# Fitting a minibinder to the helices of MarR

How do you cover a protein surface that is oily in one spot and charged in the next? Nonpolar side chains gain from being hidden from water, while charged ones pay for burial unless they find a partner. That was the problem posed by our target, the multiple antibiotic resistance protein MarR from Bacillota, where leucines, methionine and phenylalanines lay among arginines and glutamates on a largely helical site.

Here is the target sequence, which may represent a single domain: MEFGSALRRITLEFMRQANRTFEQQGLTAPQAEALFFLMRRQCHGKPAIQRDIEEALKLSNPTVSGTLDRLEKKGLVERRPDPENRRVNQIVPTKMALAIHEEMHRSRDELEGQLLSCLTGDERETLDRLLKKILASISES

And here is the 85-residue minibinder we started from: SHMRRFLEASGVDPDNEDDVADLKKDARQYGPMGVMIVEEFLDLVAAAEAAEPGDEHDFEHVSILSKIPLRVLYQERQAQAAARQ

The two are predicted to dock like this:
């Protein structure tokens, strides 16, 4: 098995399994992506309105509105009046959304551990060093 | 930073809005996890460039498997560009 083919195959399997964590939470792809955007805005202390989501996801107003309706029904977002512009609502993720986001980070770390479980600790350190060496070589070209 | 150099070697200028948008578009084809990985990596680049010395250790805690998908996306961008000829 050649290196490039193996790398691609490992990457695709990781992505496939990682996306299952969203599906297990009952989220469609647009719902998950919108939620991640809102969580990032909250981490940076930046309020978000629906237009921000439309621009970030490159989706139409009706599509984002429907996505937010479904997220709100699931208790993952709230619409609140913007104190500086009462004509728009801020879209705010809930504590439940935060908990899902943290669980997904934890699940991704666990998934990596499972994918590498066939390796000893020394082999994992060697693999990490070799991959970093390859990545550094690419950055210097 | 190492993170910026990695993106640039993958064909992405993190300061170019079109490059970042194209990377996210390509990443979206692998599901929301693909987009999440790209956005987290961009956040790490921004944090490393705004951070005090000593905070640069956070890049070393980034999962190797999270770095690899950007490489795959780079290879696909190269293949798509060649196919346009």
């Amino acid at each position: 098995m050649e290196f490039g083919s193996a790398l691609r195959r490992i990457t695709l399997e990781f992505m496939r399994q990682a996306n299952r964590t969203f599906e297990q939470q009952g989220l469609t792809a647009p719902q998950a992506e919108a939620l991640f955007f809102l969580m990032r805005r909250q981490c940076h202390g930046k309020p978000a309105i629906q237009r921000d989501i439309e621009e970030a996801l490159k989706l139409s107003n009706p599509t984002v509105s429907g996505t937010l309706d479904r997220l709100e029904k699931k208790g993952l977002v709230e619409r609140r009046p913007d104190p500086e512009n009462r004509r728009v609502n801020q879209i705010v993720p809930t504590k439940m959304a935060l908990a899902i986001h943290e669980e997904m980070h934890r699940s991704r770390d666990e998934l990596e551990g499972q994918l590498l479980s066939c390796l000893t600790g020394d082999e994992r350190e060697t693999l990490d060093r070799l991959l970093k060496k390859i990545l550094a070589s690419i950055s210097e070209s | 930073s190492h993170m910026r150099r990695f993106l640039e070697a993958s064909g992405v200028d993190p300061d170019n809005e079109d490059d970042v948008a194209d990377l996210k578009k390509d990443a979206r084809q692998y599901g929301p996890m693909g987009v999440m990985i790209v956005e987290e990596f961009l956040d790490l680049v921004a944090a490393a460039e705004a951070a005090e010395p000593g905070d640069e250790h956070d890049f070393e805690h980034v999962s190797i498997l999270s770095k690899i998908p950007l490489r795959v996306l780079y290879q696909e961008r190269q293949a798509q560009a060649a196919a346009r000829q």

Every structure was modelled, and computation alone decided whether a swap helped binding, hurt it or left it unchanged; nothing was measured. Each candidate carried one swap, made on the best design so far and compared with it.

## In and around helix 3

Let's begin in the loop just before the binder's third helix. The swap G31N put a side chain on a glycine that only grazed the target's N19. This candidate was expected to be a weaker binder, and we dropped it. The modelling could not place it reliably on the target, so there were no new contacts to read. Glycine needs little room and allows unusual backbone angles, and either property might have mattered in this turn.

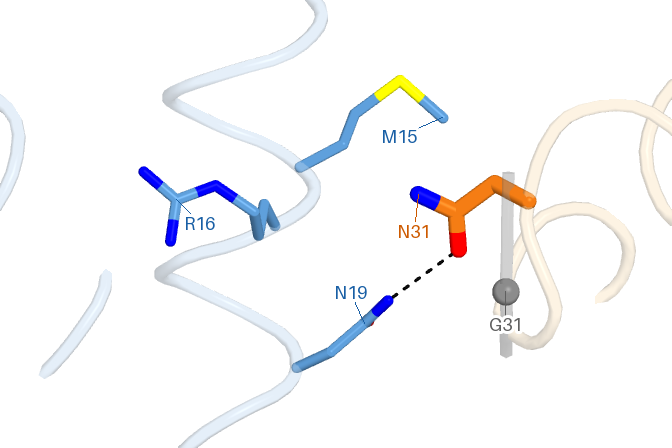
The G31N swap near target M15, R16 and N19, with the old residue in gray, the new in orange and the target's residues in blue, as in all the close-ups. The close-ups each come from a single predicted structure, whose polar contacts are dashed; the text follows the consensus of the predictions, so the two can differ.

Within helix 3, the binder's V35 rested against the target's E33, and V35A trimmed it to a methyl group. Binding was expected to stay about the same. Perhaps a valine beside a charged residue had contributed little, but the candidate's pose was uncertain, so that reading was tentative. We kept the valine.

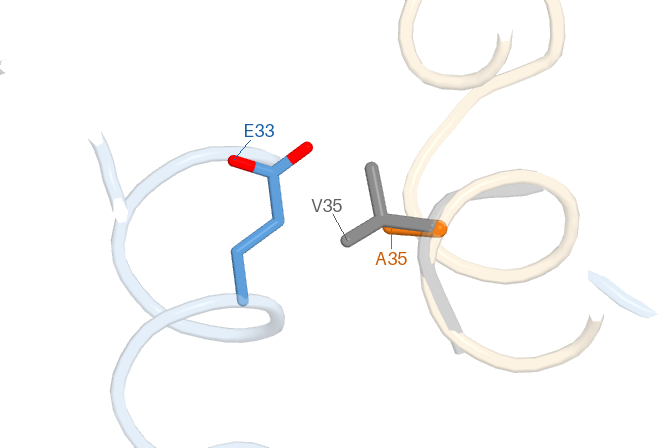
The V35A swap beside target E33.

## Helices 1 and 4

Over on helix 4, the binder's E76 formed a salt bridge with the target's R8. E76Q removed the charge while keeping nearly the same shape. The candidate was expected to be neither a stronger nor a weaker binder, and was not retained. The glutamine found no lasting partner, while elsewhere the binder's P32 reached target F36 and its M33 left target R108. The bridge was apparently worth little, as often happens when water competes for both charges.

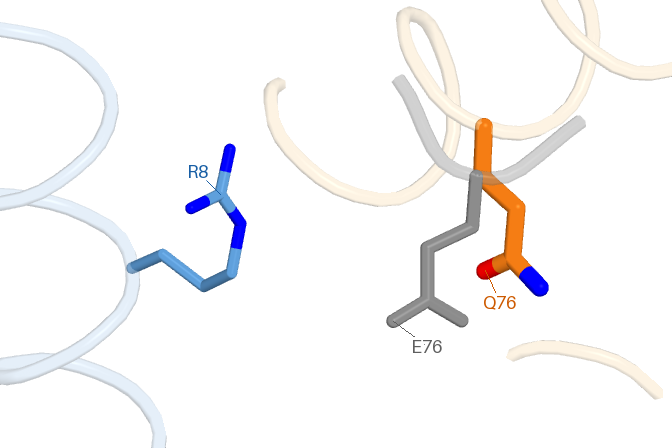
The E76Q swap beside target R8.

Now to helix 1, where the binder's F6 lay against the target's L135. F6H substituted a smaller, more polar ring. Predicted binding hardly moved, so phenylalanine stayed. The histidine settled against target I138 and S139 instead, suggesting that this position had no strict need for L135.

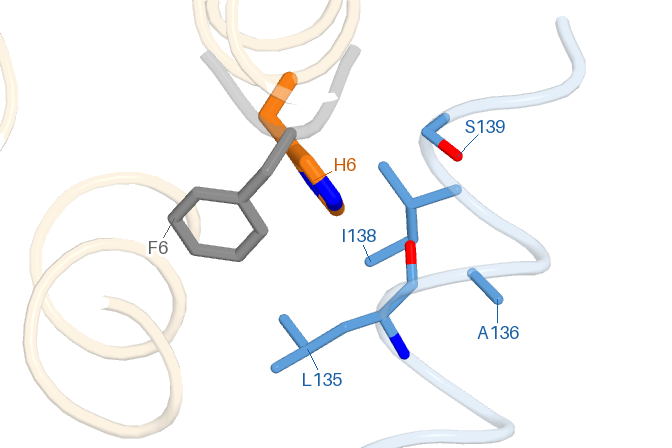
The F6H swap with target L135, A136, I138 and S139.

That same target leucine also touched K67, on the binder's helix 4. What would reversing the charge with K67E do? We got a candidate expected to bind about as well as before, and did not adopt it. The glutamate still leaned on L135. Both side chains have a hydrocarbon stretch before the charged tip, and that stretch probably supplied the contact.

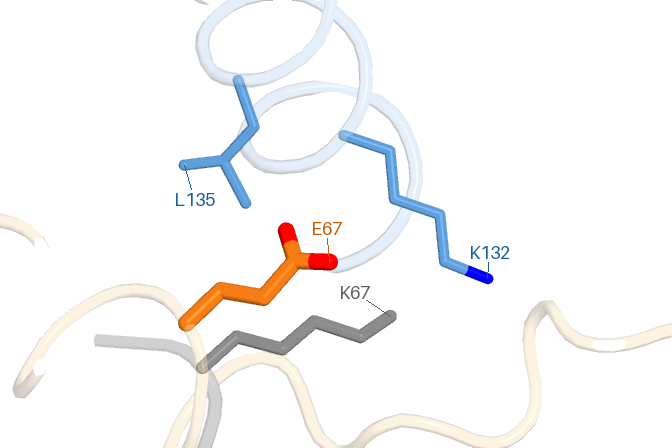
The K67E swap near target K132 and L135.

Back at the binder's position 6, F6E replaced the ring lying on target L135 with an acid. The expectation was a binder of similar strength, and the starting design stood. The glutamate only brushed target L135 and S139; the binder's R5 lost target S139, and its R28 gained target L57. With histidine and glutamate both tolerated, the phenylalanine's contact seemed to be a minor one.

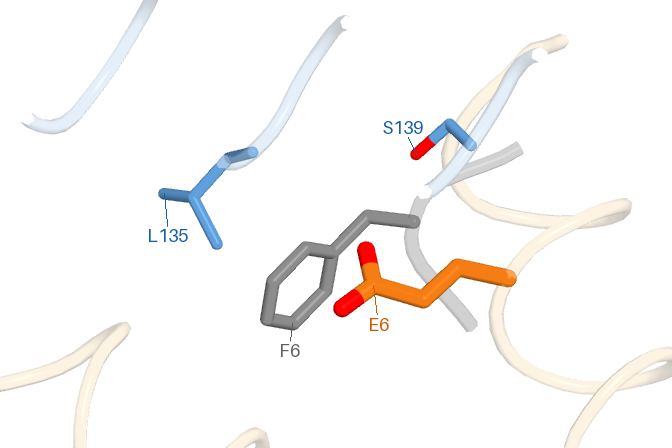
The F6E swap near target L135 and S139.

## The acids on helix 3

The binder's D43 made a salt bridge with the target's R40, and D43N exchanged the acid for its neutral amide. No real change in strength was expected, and the aspartate remained. This hinted that the charge was dispensable, although without a dependable pose we could not tell what the asparagine did.

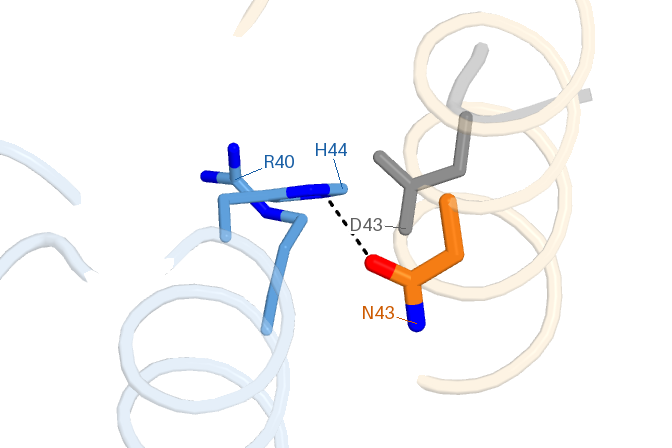
The D43N swap near target R40 and H44.

One turn away, the binder's E40 hydrogen-bonded to target H105 and formed a salt bridge with target R108. E40L put a purely nonpolar side chain there. The result was expected to be a weaker binder, so we set it aside. Its position on the target was unresolved, but leucine can make neither of those interactions, and it may have left the histidine and arginine covered without a partner.

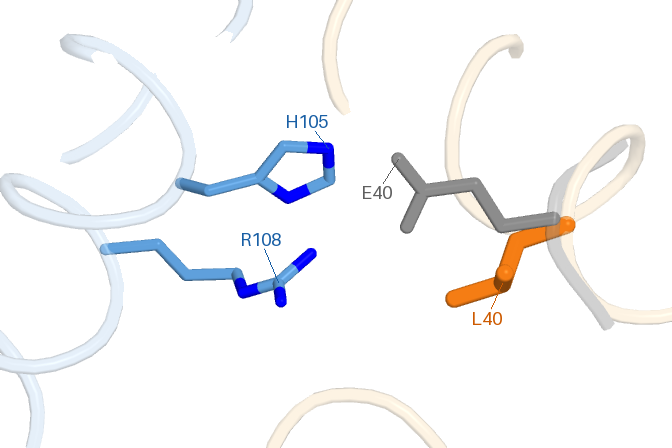
The E40L swap with target H105 and R108.

## Facing the target's C-terminus

On helix 1, the binder's R5 touched the target's S139. R5Y brought in an aromatic ring with a hydroxyl group. Expected binding was essentially unchanged, and the swap was not kept. Yet the tyrosine lay against target S139 and E140 and hydrogen-bonded to the backbone of S139 and S141. Chain ends tend to be mobile and wet, which could explain why these extra contacts bought nothing.

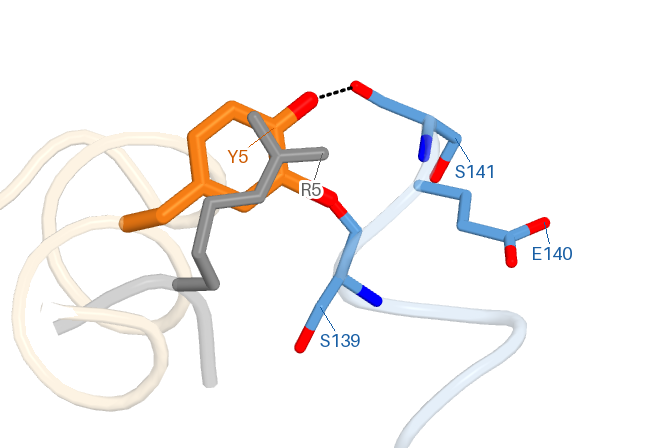
The R5Y swap with target S139, E140 and S141.

R5E took the same arginine, next to target S139, and reversed its charge. This candidate was expected to be a comparable binder, so arginine stayed. The glutamate still touched S139, while the binder's I64 moved from target L131 toward L116, R124 and L127. Position 5 had now accepted a base, an aromatic and an acid, as an exposed rim position might.

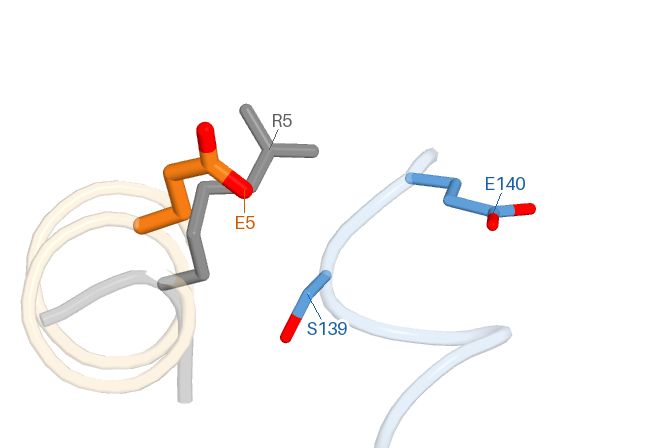
The R5E swap near target S139 and E140.

## Helix 4 and helix 3

Near the end of helix 4, the binder's Q80 had no persistent contact with the target. Q80R gave it a longer, positively charged side chain. This candidate was expected to be a much stronger binder, and it became the best design so far.

The arginine made no persistent contact either. The differences lay elsewhere: the binder's H2 gained a hydrogen bond to target S139, its Y30 reached target T11, and its I64 traded target L131 for L116, while its I68 and V72 both left T11. The contacts did not explain so large a gain. An effect on the helix or on overall charge was possible, but that was conjecture.

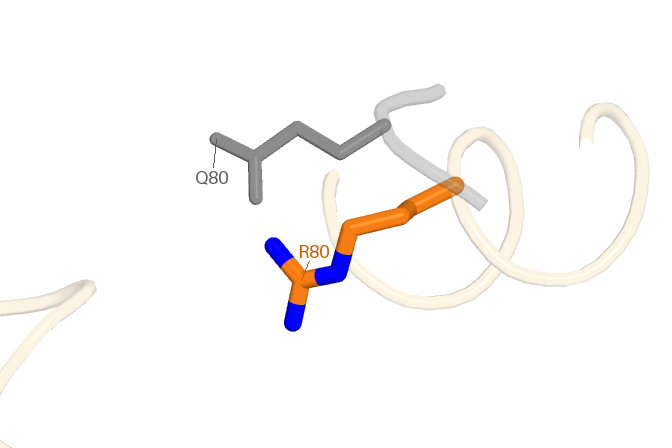
The Q80R swap, with no target residue near enough to be drawn.

With R80 in place, we returned to helix 3. The binder's E39 lay against target R40, making a salt bridge and a backbone hydrogen bond. E39D shortened it by one carbon. The candidate was expected to match the best design so far, and did not replace it. Aspartate kept the contact and the bridge but lost the hydrogen bond. The binder's R28 and D43 gained hydrogen bonds to the target's A56 backbone and H44, respectively, while its K24 came near the like-charged R40. A flexible arginine could presumably accommodate either length of acid.

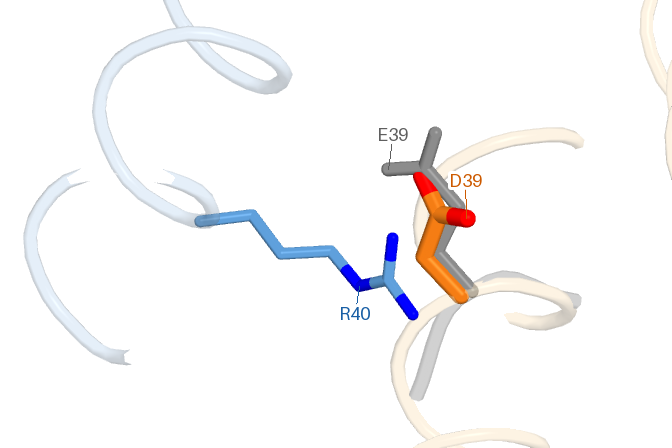
The E39D swap beside target R40.

On helix 4, the binder's L65 nestled against target F14, E112 and L115. L65N offered a polar side chain of similar size. A much weaker binder was the expectation, and leucine stayed. The asparagine kept F14, touched target R108 and hydrogen-bonded to both R108 and E112, but it lost L115. The binder's hydrogen bond from H2 to target S139 also disappeared. The new bonds probably could not repay the cost of putting an amide into a partly oily hollow.

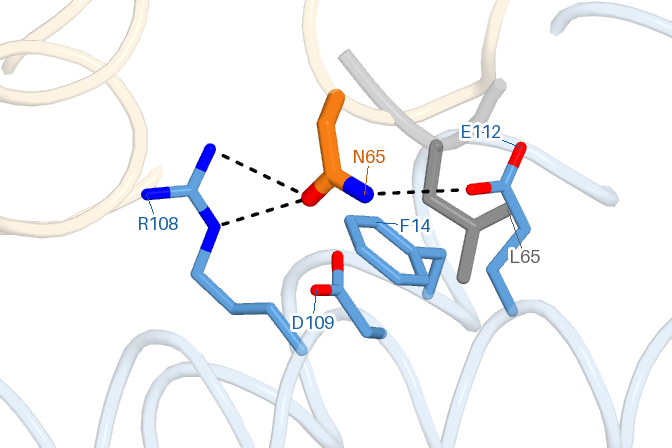
The L65N swap with target F14, R108, D109 and E112, the earlier binder overlaid on the new pose.

At the start of helix 3, the binder's P32 sat against target F22, A29 and A32. P32D exchanged its ring for a small acid. This candidate was expected to bind far more weakly and was discarded. No trustworthy pose emerged. Both residues can suit the start of a helix, so the likelier trouble was a charge facing three nonpolar side chains, with the loss of proline's rigidity perhaps adding to it.

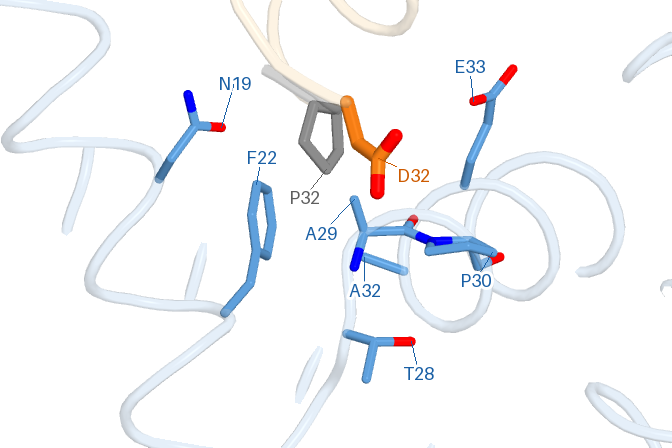
The P32D variant overlaid on the earlier design's pose, with target N19, F22, T28, A29, P30, A32 and E33.

A turn further along, the binder's M36 touched target F36 and H105. M36Q kept a similar length but added polarity. Binding was expected to hold roughly steady, and we stayed with methionine. The glutamine retained F36 and lost H105, while the binder's M33 left target M15 and picked up side-chain contact with N19 and F36. This spot seemed to accept an amide, possibly because its surroundings were already partly polar.

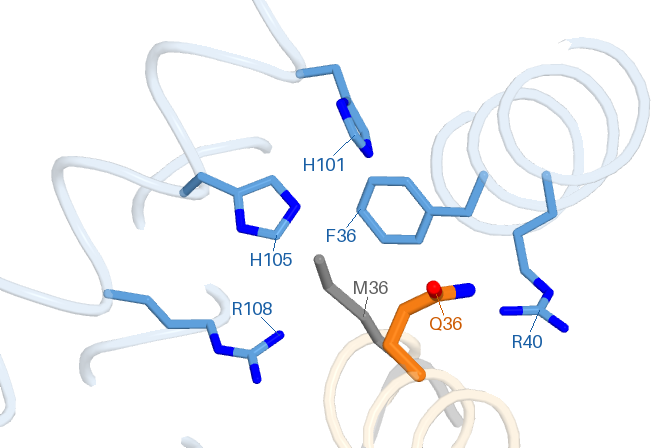
The M36Q swap among target F36, R40, H101, H105 and R108.

## Helix 4 against the target's N-terminal helix

The binder's P69 lay within helix 4, against target T11 and M15. P69F replaced it with a large aromatic residue. The candidate was expected to be a stronger binder, and we carried it forward, together with R80, as the best design so far.

Phenylalanine touched the same two residues. Around it, the binder's I37 reached target F14 and its L65 gained a backbone hydrogen bond with target E112, although its R71 left target L135 and I138, and its K24 approached target R40. The larger ring may have covered the threonine and methionine more fully. Removing proline also restores a backbone NH, which might have steadied the helix. One swap could not separate these effects.

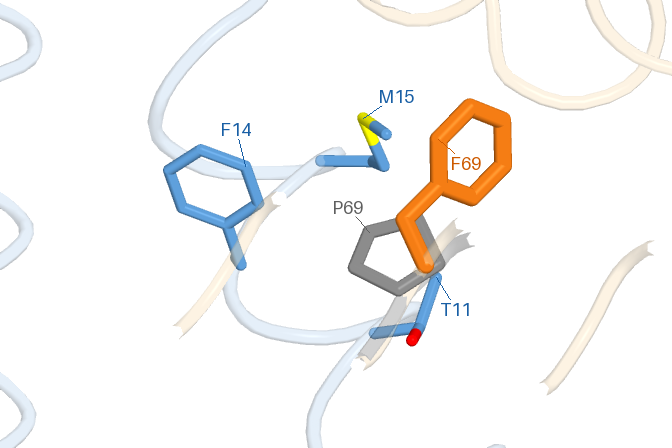
The P69F swap with target T11, F14 and M15.

Further along that helix, the binder's Q75 rested on target G4 and hydrogen-bonded to its backbone. Q75L made the side chain nonpolar. We were left with a candidate expected to be a far weaker binder, so glutamine remained. The leucine held no stable contact with the target. The binder's H2 also lost target E140 and its Y30 lost target T11, despite gains such as a salt bridge between its E39 and target R40. Glycine leaves the backbone accessible, and an amide that could bond to it may have helped pin this end of the helix.

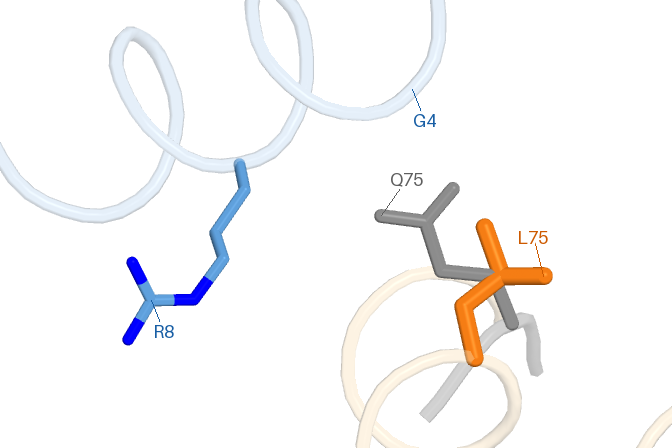
The Q75L swap near target G4 and R8.

The binder's L65 still lay against target F14, E112 and L115, now with its backbone bond to E112. L65E introduced a negative charge there. This candidate was expected to be a much weaker binder, and we did not keep it. The glutamate retained F14 but lost L115 and the backbone bond, and it sat close to the like-charged E112. The binder's Y30 also came away from target T11 and M15. Repulsion probably contributed, but neutral asparagine had fared badly too, so the shared cause was more likely the loss of nonpolar packing.

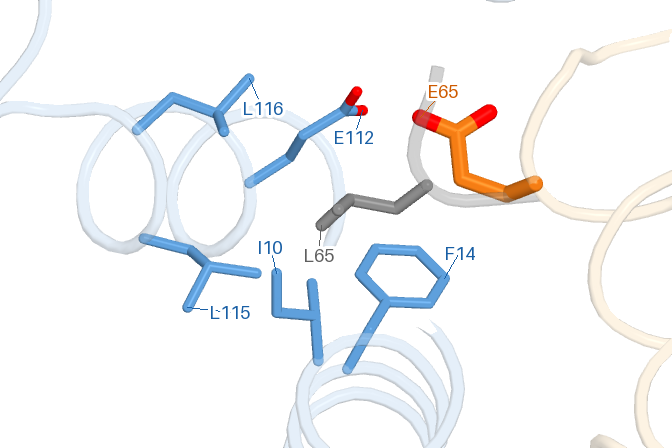
The L65E swap among target I10, F14, E112, L115 and L116.

## The interface as a whole

The best design overall carried Q80R and P69F. It was expected to be a much stronger binder than the starting design, and its interface was modelled with confidence.

Its sequence was: SHMRRFLEASGVDPDNEDDVADLKKDARQYGPMGVMIVEEFLDLVAAAEAAEPGDEHDFEHVSILSKIFLRVLYQERQARAAARQ

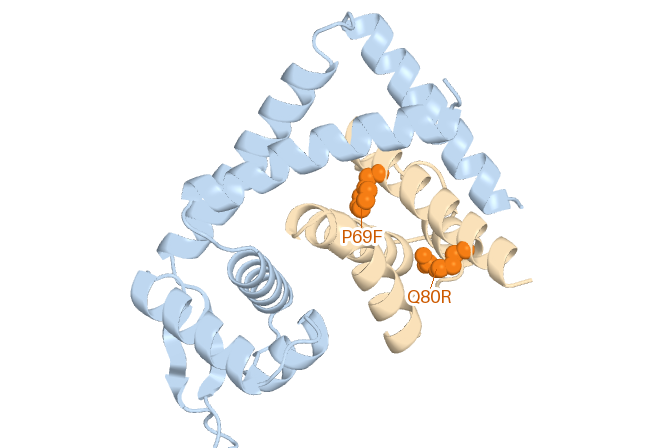
The whole final complex, with the target in pale blue, the binder in pale orange and the side chains that differ from the start as orange spheres.

So what did this target want from a binder? The predictions favored nonpolar side chains at the heart of the interface: proline at 32 against target F22, A29 and A32, leucine at 65 against target F14 and L115, and phenylalanine over proline at 69, against target T11 and M15. The binder's Y30, M33, I37, I64 and I68 extended that surface in the model, though none was tested.

They also favored particular polar partners: glutamate at 40, facing target R108, and glutamine at 75, reaching the backbone of target G4. Glycine was preferred to asparagine at 31, and arginine to glutamine at 80, the latter for reasons the contacts left open. Binder positions 5, 6, 36, 39, 67 and 76 tolerated the swaps tried, as did 35 and 43 with less certainty.

The predictions argued against an acid at 32, an acid or amide at 65, and leucine in place of the polar residues at 40 and 75. On this surface, they favored matching each side chain to the chemistry directly opposite it over simply adding hydrogen bonds or grease.